The surface that this binder covers is mostly a stretch of β-strands, where exposed isoleucines and valines lie among arginines and a glutamate. It belongs to a PqqD family protein from a Xanthomonadales bacterium, and the binder is a helical minibinder of 80 residues.

Target sequence: MNEAASTPLDTAWQLDPGVRFRRILDEAVVIHQERAETLVLNDTGVSFLELCDGRRTVGEIAGLMARDFDTTVEQLAPDLLQFADQLHREGIVAQAQGSST

Starting binder: SSFELSEDNEEFVEKFREFVEESGGDLREILEFLNEYEDEVDRLWKEVRKQYEIAGDDEYVQELYNMVLAMLTVMILFDN

Here is the predicted structure of the unmutated complex.
């Protein structure tokens, strides 16, 4: 069965329930409680993570952030997709509804 | 190490270390202290994080980084 119902930009991410974070100006400290792991995110990373509410798609987040970071969606979206995949592999975010199965 | 904290941050670090000793490391008391002094923790983080990027292999800088990261970890994990 060929699957073409959604694209990576249509994925909505949300924080894993075991993850908490604190923004400190242009950085954030992120803790995964179950893994006892700590990450420090830069401005782009914390801005993305704050917008991950399980409703906004990566494409919508790219649109919101492109204005704030004086860039285009076309330039930003590939970086956000790669970053979201990395956060997912690290257990920081999980896919919300809207992915194809 | 040639790096020295600003006067305000050095005073806060000294206050924190004394508090931890006096409390016997009681997590609830430490959390209450850190929540009362959130602005000071953030100020300390900004200075130490900046220095960590410059000289992160310096033993004193690493001690400060680990300390303020531990403060933030307690606040993040146990903040309601």
């Amino acid at each position: 069965m060929n699957e073409a119902a959604s694209t990576p930009l249509d994925t909505a991410w949300q924080l894993d329930p075991g993850v908490r974070f604190r923004r400190i100006l242009d950085e954030a400290v992120v803790i995964h409680q179950e893994r006892a792991e700590t990450l420090v995110l830069n401005d782009t990373g914390v801005s993305f993570l704050e917008l991950c509410d399980g409703r906004r798609t990566v494409g919508e987040i790219a649109g919101l952030m492109a204005r704030d970071f004086d860039t285009t969606v076309e330039q930003l979206a590939p970086d956000l997709l790669q970053f979201a995949d990395q956060l997912h592999r690290e257990g920081i975010v999980a896919q919300a509804q809207g992915s194809s199965t | 190490s040639s790096f020295e904290l600003s006067e305000d941050n050095e005073e806060f670090v000294e206050k924190f270390r004394e508090f931890v000793e006096e409390s016997g490391g009681d997590l609830r008391e430490i959390l209450e202290f850190l929540n009362e002094y959130e602005d000071e923790v953030d100020r300390l983080w900004k200075e130490v994080r900046k220095q960590y990027e410059i000289a992160g292999d310096d033993e004193y800088v690493q001690e400060l980084y680990n300390m303020v990261l531990a403060m933030l970890t307690v606040m993040i994990l146990f903040d309601n």

The binder's second helix lays W45 over target I24, V29 and V40, while its D42 and R49 form salt bridges with target R22 and E27, respectively. The third helix adds L69, L72, T73, I76 and L77, on and around target V29 and I31. All structures and effects described here come from computation, not from laboratory measurement.

The first mutant carries E38V, replacing a second-helix glutamate that only grazes target R22. Affinity is expected to stay about the same. Valine makes equally faint contact, and a backbone hydrogen bond from binder L77 to target R20 is lost without evident cost. The replacement is not kept.

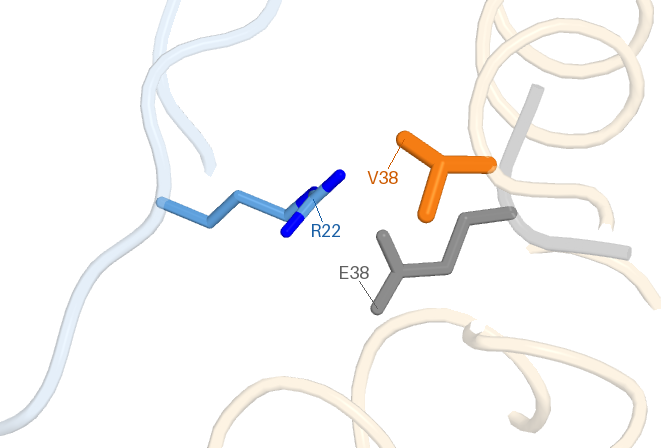
Binder replacement E38V near target R22, with the old side chain in gray, the new one in orange and the target in blue. In every panel, a dashed line is a polar contact in that particular model; the text follows the consensus of the predictions, so the two can differ.

The next mutant combines E38Q, W45I and K46L in the second helix. E38 lies near target R22, K46 rests on target L25, and W45 hydrogen-bonds to target E27 besides covering its hydrophobic patch. The set is expected to reduce affinity sharply and is discarded. No reliable binding mode emerges. Losing the broad indole ring is a plausible cause, although the replacements cannot be judged separately.

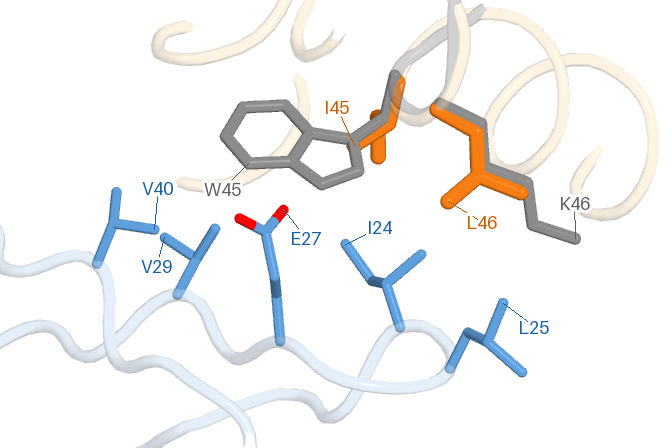
W45I and K46L laid onto the earlier design's pose, with target I24, L25, E27, V29 and V40.

R49Q and L77Y alter both contacting helices. R49 pairs with target E27, while L77 lies against target I31 and Q33. A large reduction in affinity is expected, and the starting design stays. The complex cannot be modelled with confidence, so the missing charge, the bulkier tyrosine or both could be responsible.

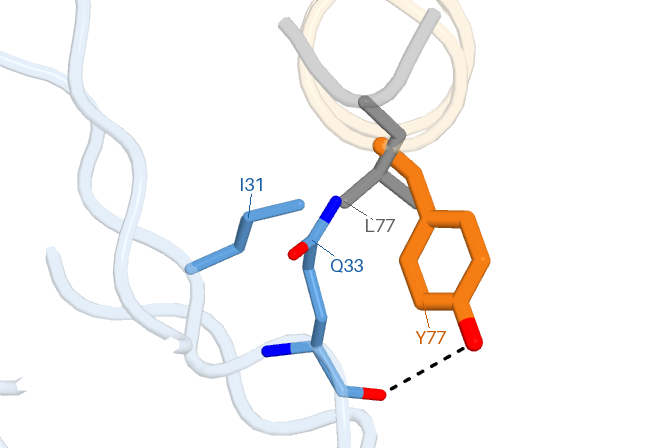
L77Y with target I31 and Q33.

L72V shortens a third-helix side chain that touches target I24. This is expected to enhance affinity, and the mutant becomes the best design so far. Valine retains target I24 and also meets V29, which suggests that a compact, branched side chain fits this hydrophobic spot better than leucine.

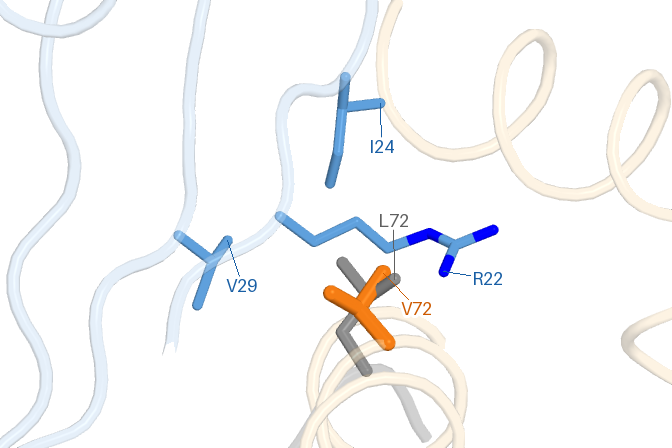
L72V with target R22, I24 and V29.

On that background, N35E places an acid in the second helix, where the asparagine has no lasting contact with the target. No real change in affinity is expected. The glutamate finds no steady partner in this setting either, and N35 stays.

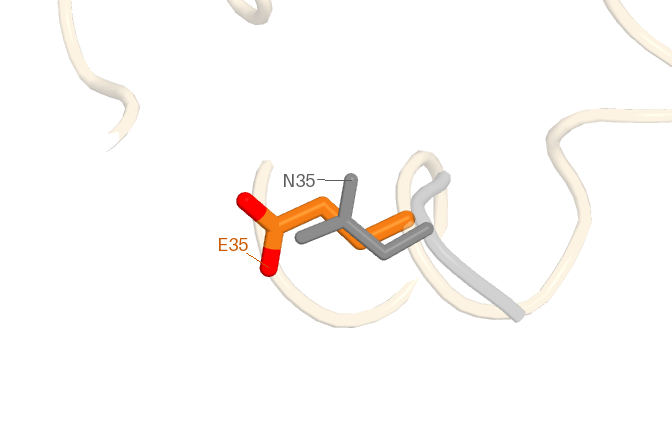
N35E, with no target residue near enough to draw.

Two alanines enter together as L31A and D79A. L31, in the second helix, makes no steady target contact, and the loop residue D79 brushes target R20 and R22. The pair is expected to enhance affinity, and both are carried forward. Neither alanine engages the target. Elsewhere, binder W45 gains packing against target E27, while binder D42 and V72 lose touch with target I24. These shifts do not clearly explain the gain.

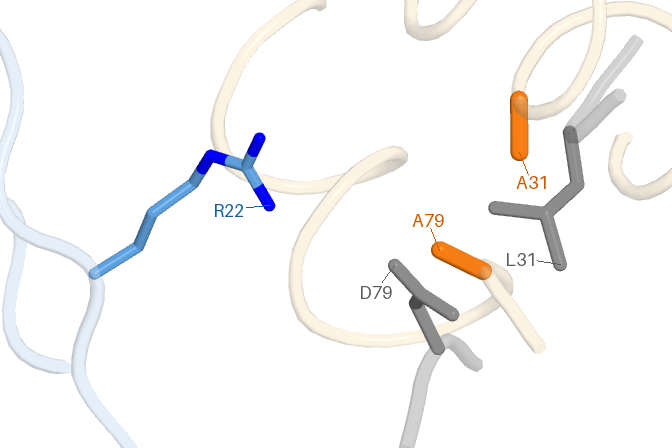
D79A and L31A, with target R22.

Y37N exchanges a second-helix tyrosine that has no regular partner on the target. Expected affinity is essentially unchanged, and the replacement is left behind. Asparagine also stays out of the interface, probably the reason it matters so little.

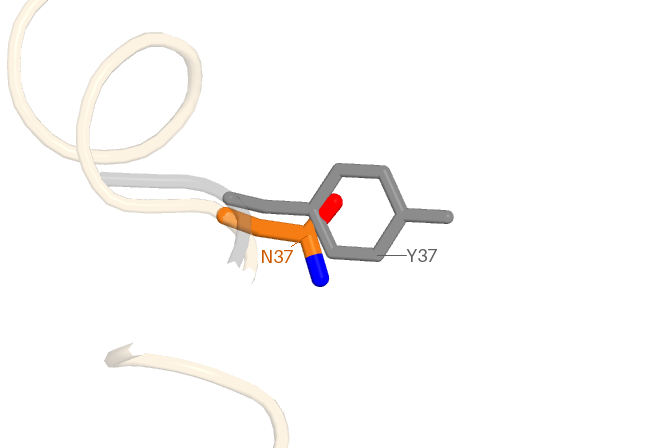
Y37N, with no target residue within drawing distance.

R49M replaces the arginine that bridges to target E27, and E63M accompanies it at a third-helix position outside the interface. This mutant is expected to reduce affinity and is dropped. M49 scarcely reaches target E27, and binder W45 loses its packing there, although binder N35 gains a hydrogen bond to target R22. The lost salt bridge is the likeliest cause, consistent with the mutant containing R49Q, but neither changes position 49 alone.

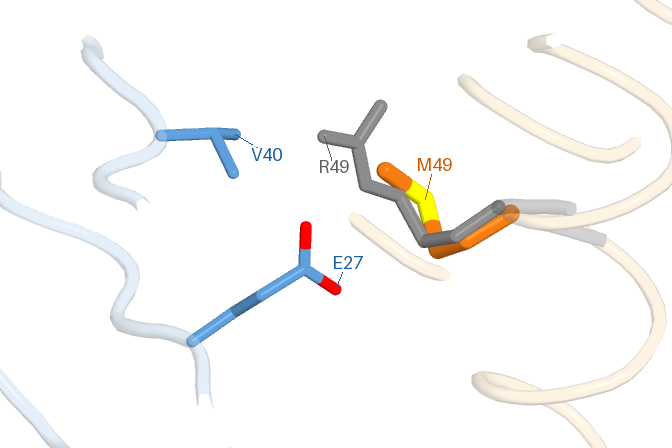
R49M with target E27 and V40.

I76E and L77F change neighbors in the third helix. I76 spreads across target R20, F21, R22, V29 and I31, and L77 touches target I31 and Q33. Together they are expected to reduce affinity greatly, so neither is kept. E76 forms a salt bridge with target R22 but gives up F21 and V29. F77 retains the leucine's partners, while binder L69 leaves target T38. Poorer packing along the helix may outweigh the new charge pair.

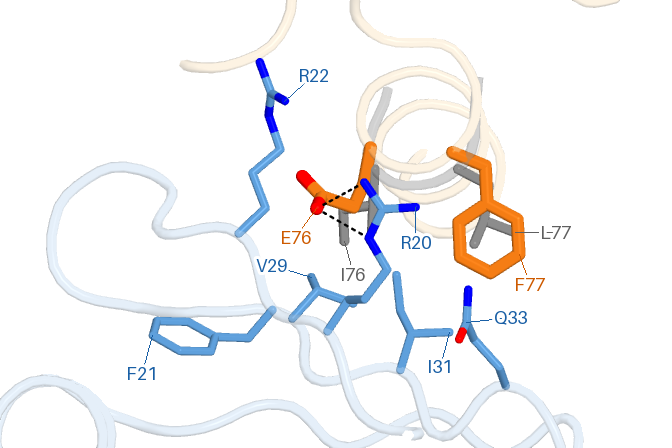
I76E and L77F with target R20, F21, R22, V29, I31 and Q33.

N35E returns, now with E40D and T73I. In the second helix, N35 lightly touches target R22 and E40 has no steady partner; in the third, T73 sits on target I31. Enhanced affinity is expected, and all three replacements join the best design so far. E35 now makes a salt bridge with target R22, I73 lies on I31, and D40 remains out of contact. Both the charge pair and the more hydrophobic contact could help, though N35E alone was neutral in an earlier background.

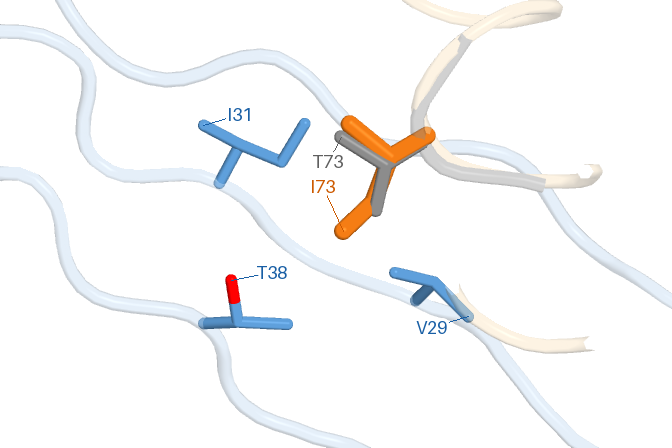
T73I with target V29, I31 and T38.

E10K, D42E and A70S place one replacement in each helix. Of the old residues, only D42 holds a target contact, at this stage with the loop residue L25. Affinity is expected to hold level, and the set is not adopted. E42 still rests on target L25 and the other two remain unengaged, so the interface is much as before.

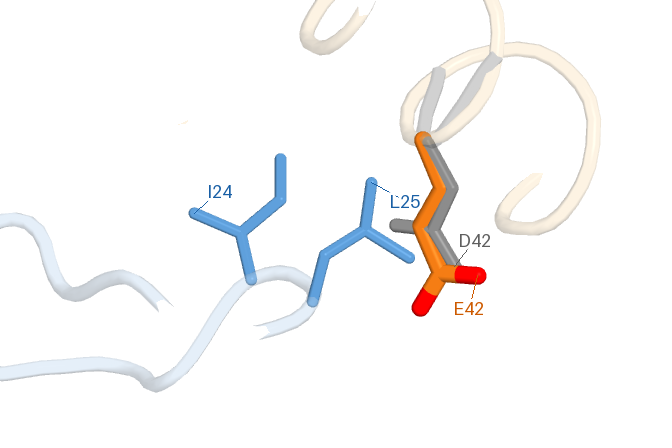
D42E with target I24 and L25.

Another mutant brings together E38I, L69F and V72H. E38 by now forms a salt bridge with target R22, L69 covers target V29 and T38, and V72 also meets target V29. The expected result is a steep reduction in affinity, and the mutant is set aside. With no dependable model of the complex, the cause is uncertain. Two rings may crowd the space over target V29, and isoleucine cannot supply the glutamate's charge.

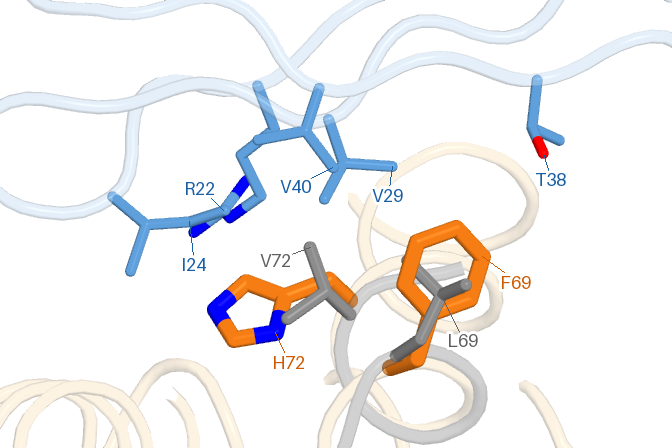
L69F and V72H with target R22, I24, V29, T38 and V40.

W45F, K46V and I73Q come next. W45 contacts target I24, E27, V29 and V40, K46 leans on target L25, and I73 on target I31. This combination is expected to reduce affinity and goes no further. F45 keeps target I24 and V29 but loses V40 and E27, hydrogen bond included. V46 and Q73 retain their partners, and Q73 adds a hydrogen bond to target T38, so suspicion falls mainly on the smaller ring.

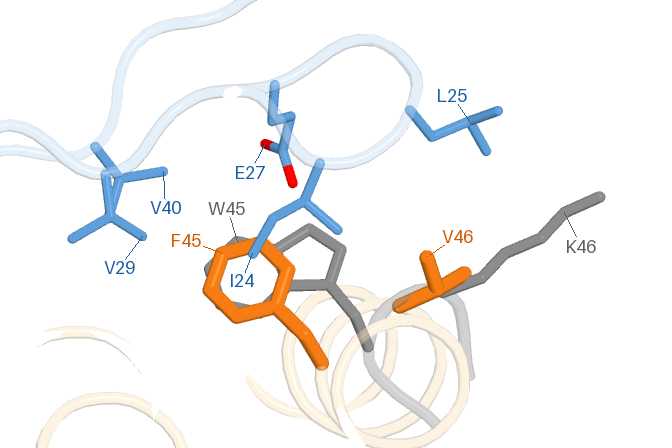
W45F and K46V with target I24, L25, E27, V29 and V40.

I76E now appears alone, replacing the isoleucine that spans target R20, F21, R22, V29 and I31. Little change in affinity is expected, and I76 stays. Glutamate loses target V29 but forms salt bridges with both arginines, apparently an even trade. This points to L77F, or its combination with E76, as the trouble in the earlier pair, although the background has since changed.

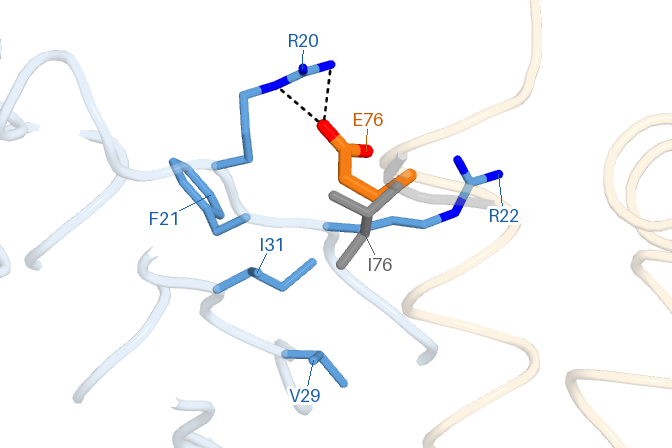
I76E with target R20, F21, R22, V29 and I31.

I73V trims one carbon from the side chain lying on target I31. The mutant is expected to bind about as well as the best design so far, which keeps its isoleucine. Valine reaches the same target residue, so either branched hydrophobe seems adequate.

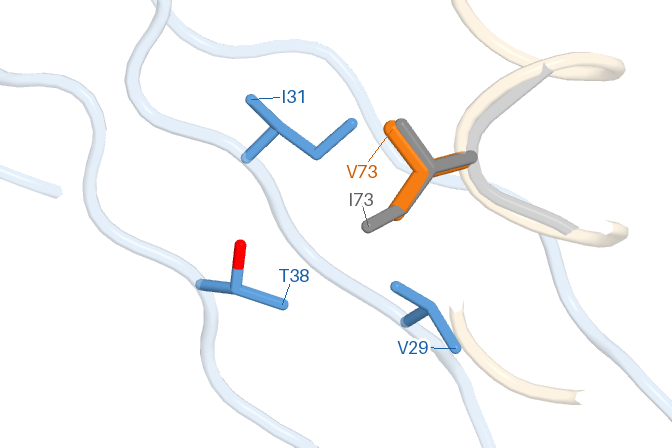
I73V with target V29, I31 and T38.

D42E, on its own this time, lengthens the acid beside target L25. It is expected to leave affinity much as it is, and is not retained. Glutamate preserves the contact without adding a salt bridge, so its extra reach appears to offer nothing.

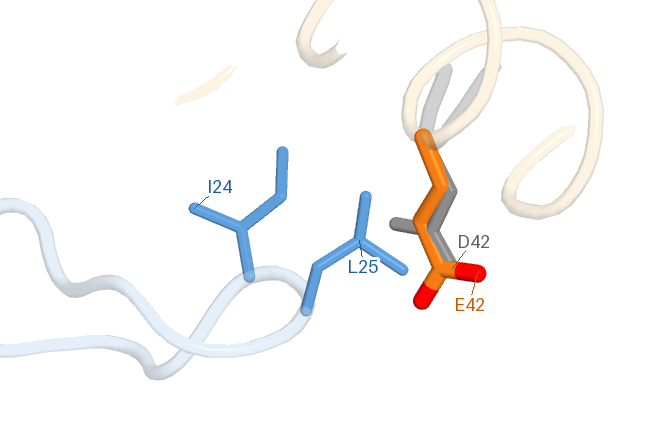
D42E beside target I24 and L25.

V41A, W45F and I76T each shrink a side chain. V41, in the second helix, skims target I24, while W45 and I76 make the broad contacts on their respective helices, both reaching target V29. Affinity is expected to be greatly reduced, and the mutant is rejected. A41 has no steady contact, and F45 loses target E27 and V40. T76 loses target V29 and the backbone hydrogen bond to R20, and binder L77 comes away from target I31. Weakening both helices' contacts at once probably accounts for the size of the drop.

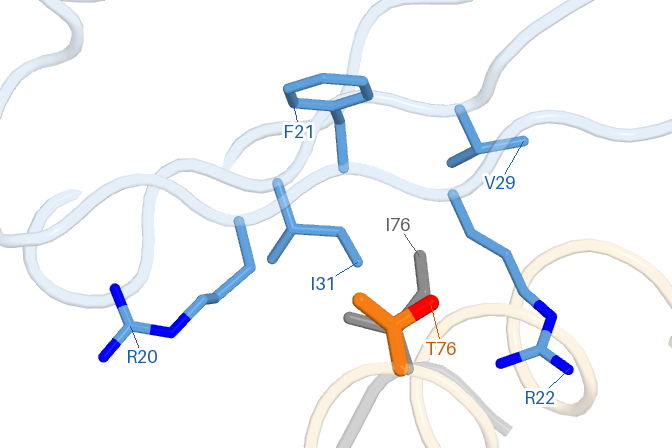
I76T with target R20, F21, R22, V29 and I31.

W45F by itself replaces the tryptophan that covers target I24, E27, V29 and V40. It is expected to reduce affinity, so W45 remains. Phenylalanine still touches the first three, but it misses target V40 and has no ring NH to donate a hydrogen bond to target E27. Tryptophan's advantage likely comes from offering both breadth and a polar group.

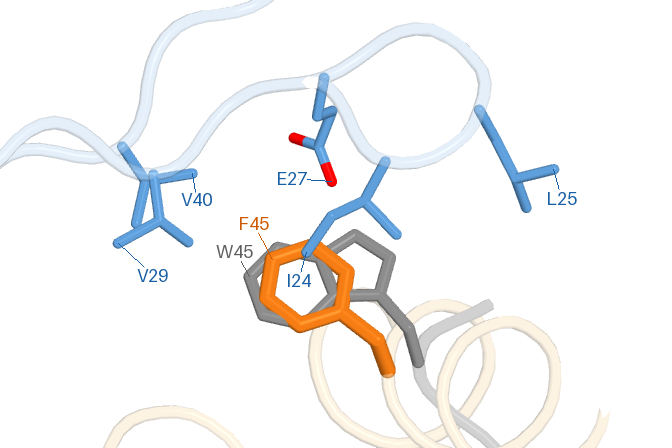
W45F with target I24, L25, E27, V29 and V40.

V41L enlarges the valine that only just reaches target I24. The expected affinity is about the same, and V41 is retained. Leucine does settle against target I24, a reminder that an added contact need not bring a predicted gain.

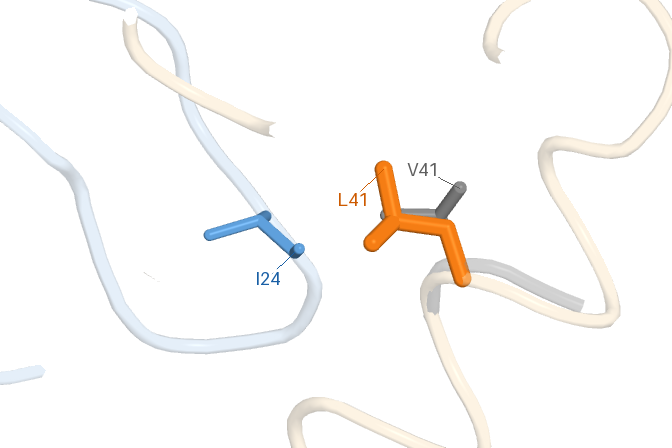
V41L with target I24.

The best design overall carries L31A, N35E, E40D, L72V, T73I and D79A. Together these are expected to enhance affinity greatly over the starting binder, and the interface is predicted with confidence.

Final binder: SSFELSEDNEEFVEKFREFVEESGGDLREIAEFLEEYEDDVDRLWKEVRKQYEIAGDDEYVQELYNMVLAMVIVMILFAN

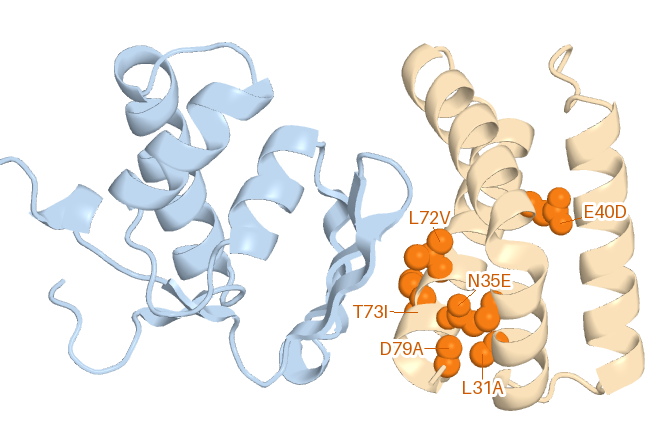
The whole final complex, with the target in pale blue, the binder in pale orange and the side chains that differ from the start as orange spheres.

Against this target, the predictions favor a hydrophobic center bordered by complementary charges. The clearest preference is for tryptophan at binder position 45, covering target I24, V29 and V40 and hydrogen-bonding to E27. Around it on the second helix, the favored design pairs R49 with target E27, sets E35 and E38 against target R22, and rests D42 and K46 on target L25.

On the third helix, the predictions favor aliphatic side chains over target V29 and I31: leucine at 69 and 77, valine rather than leucine at 72, and isoleucine or valine at 73. Position 76 accepts either isoleucine or a glutamate that pairs with target R20 and R22. Conservative replacements at binder positions 41 and 42 make little predicted difference.

Above all, the predictions argue against shrinking binder W45, even to phenylalanine. They also discourage removing the charge at 49 and placing rings at 69, 72 or 77, though those warnings rest on mutants with several replacements at once.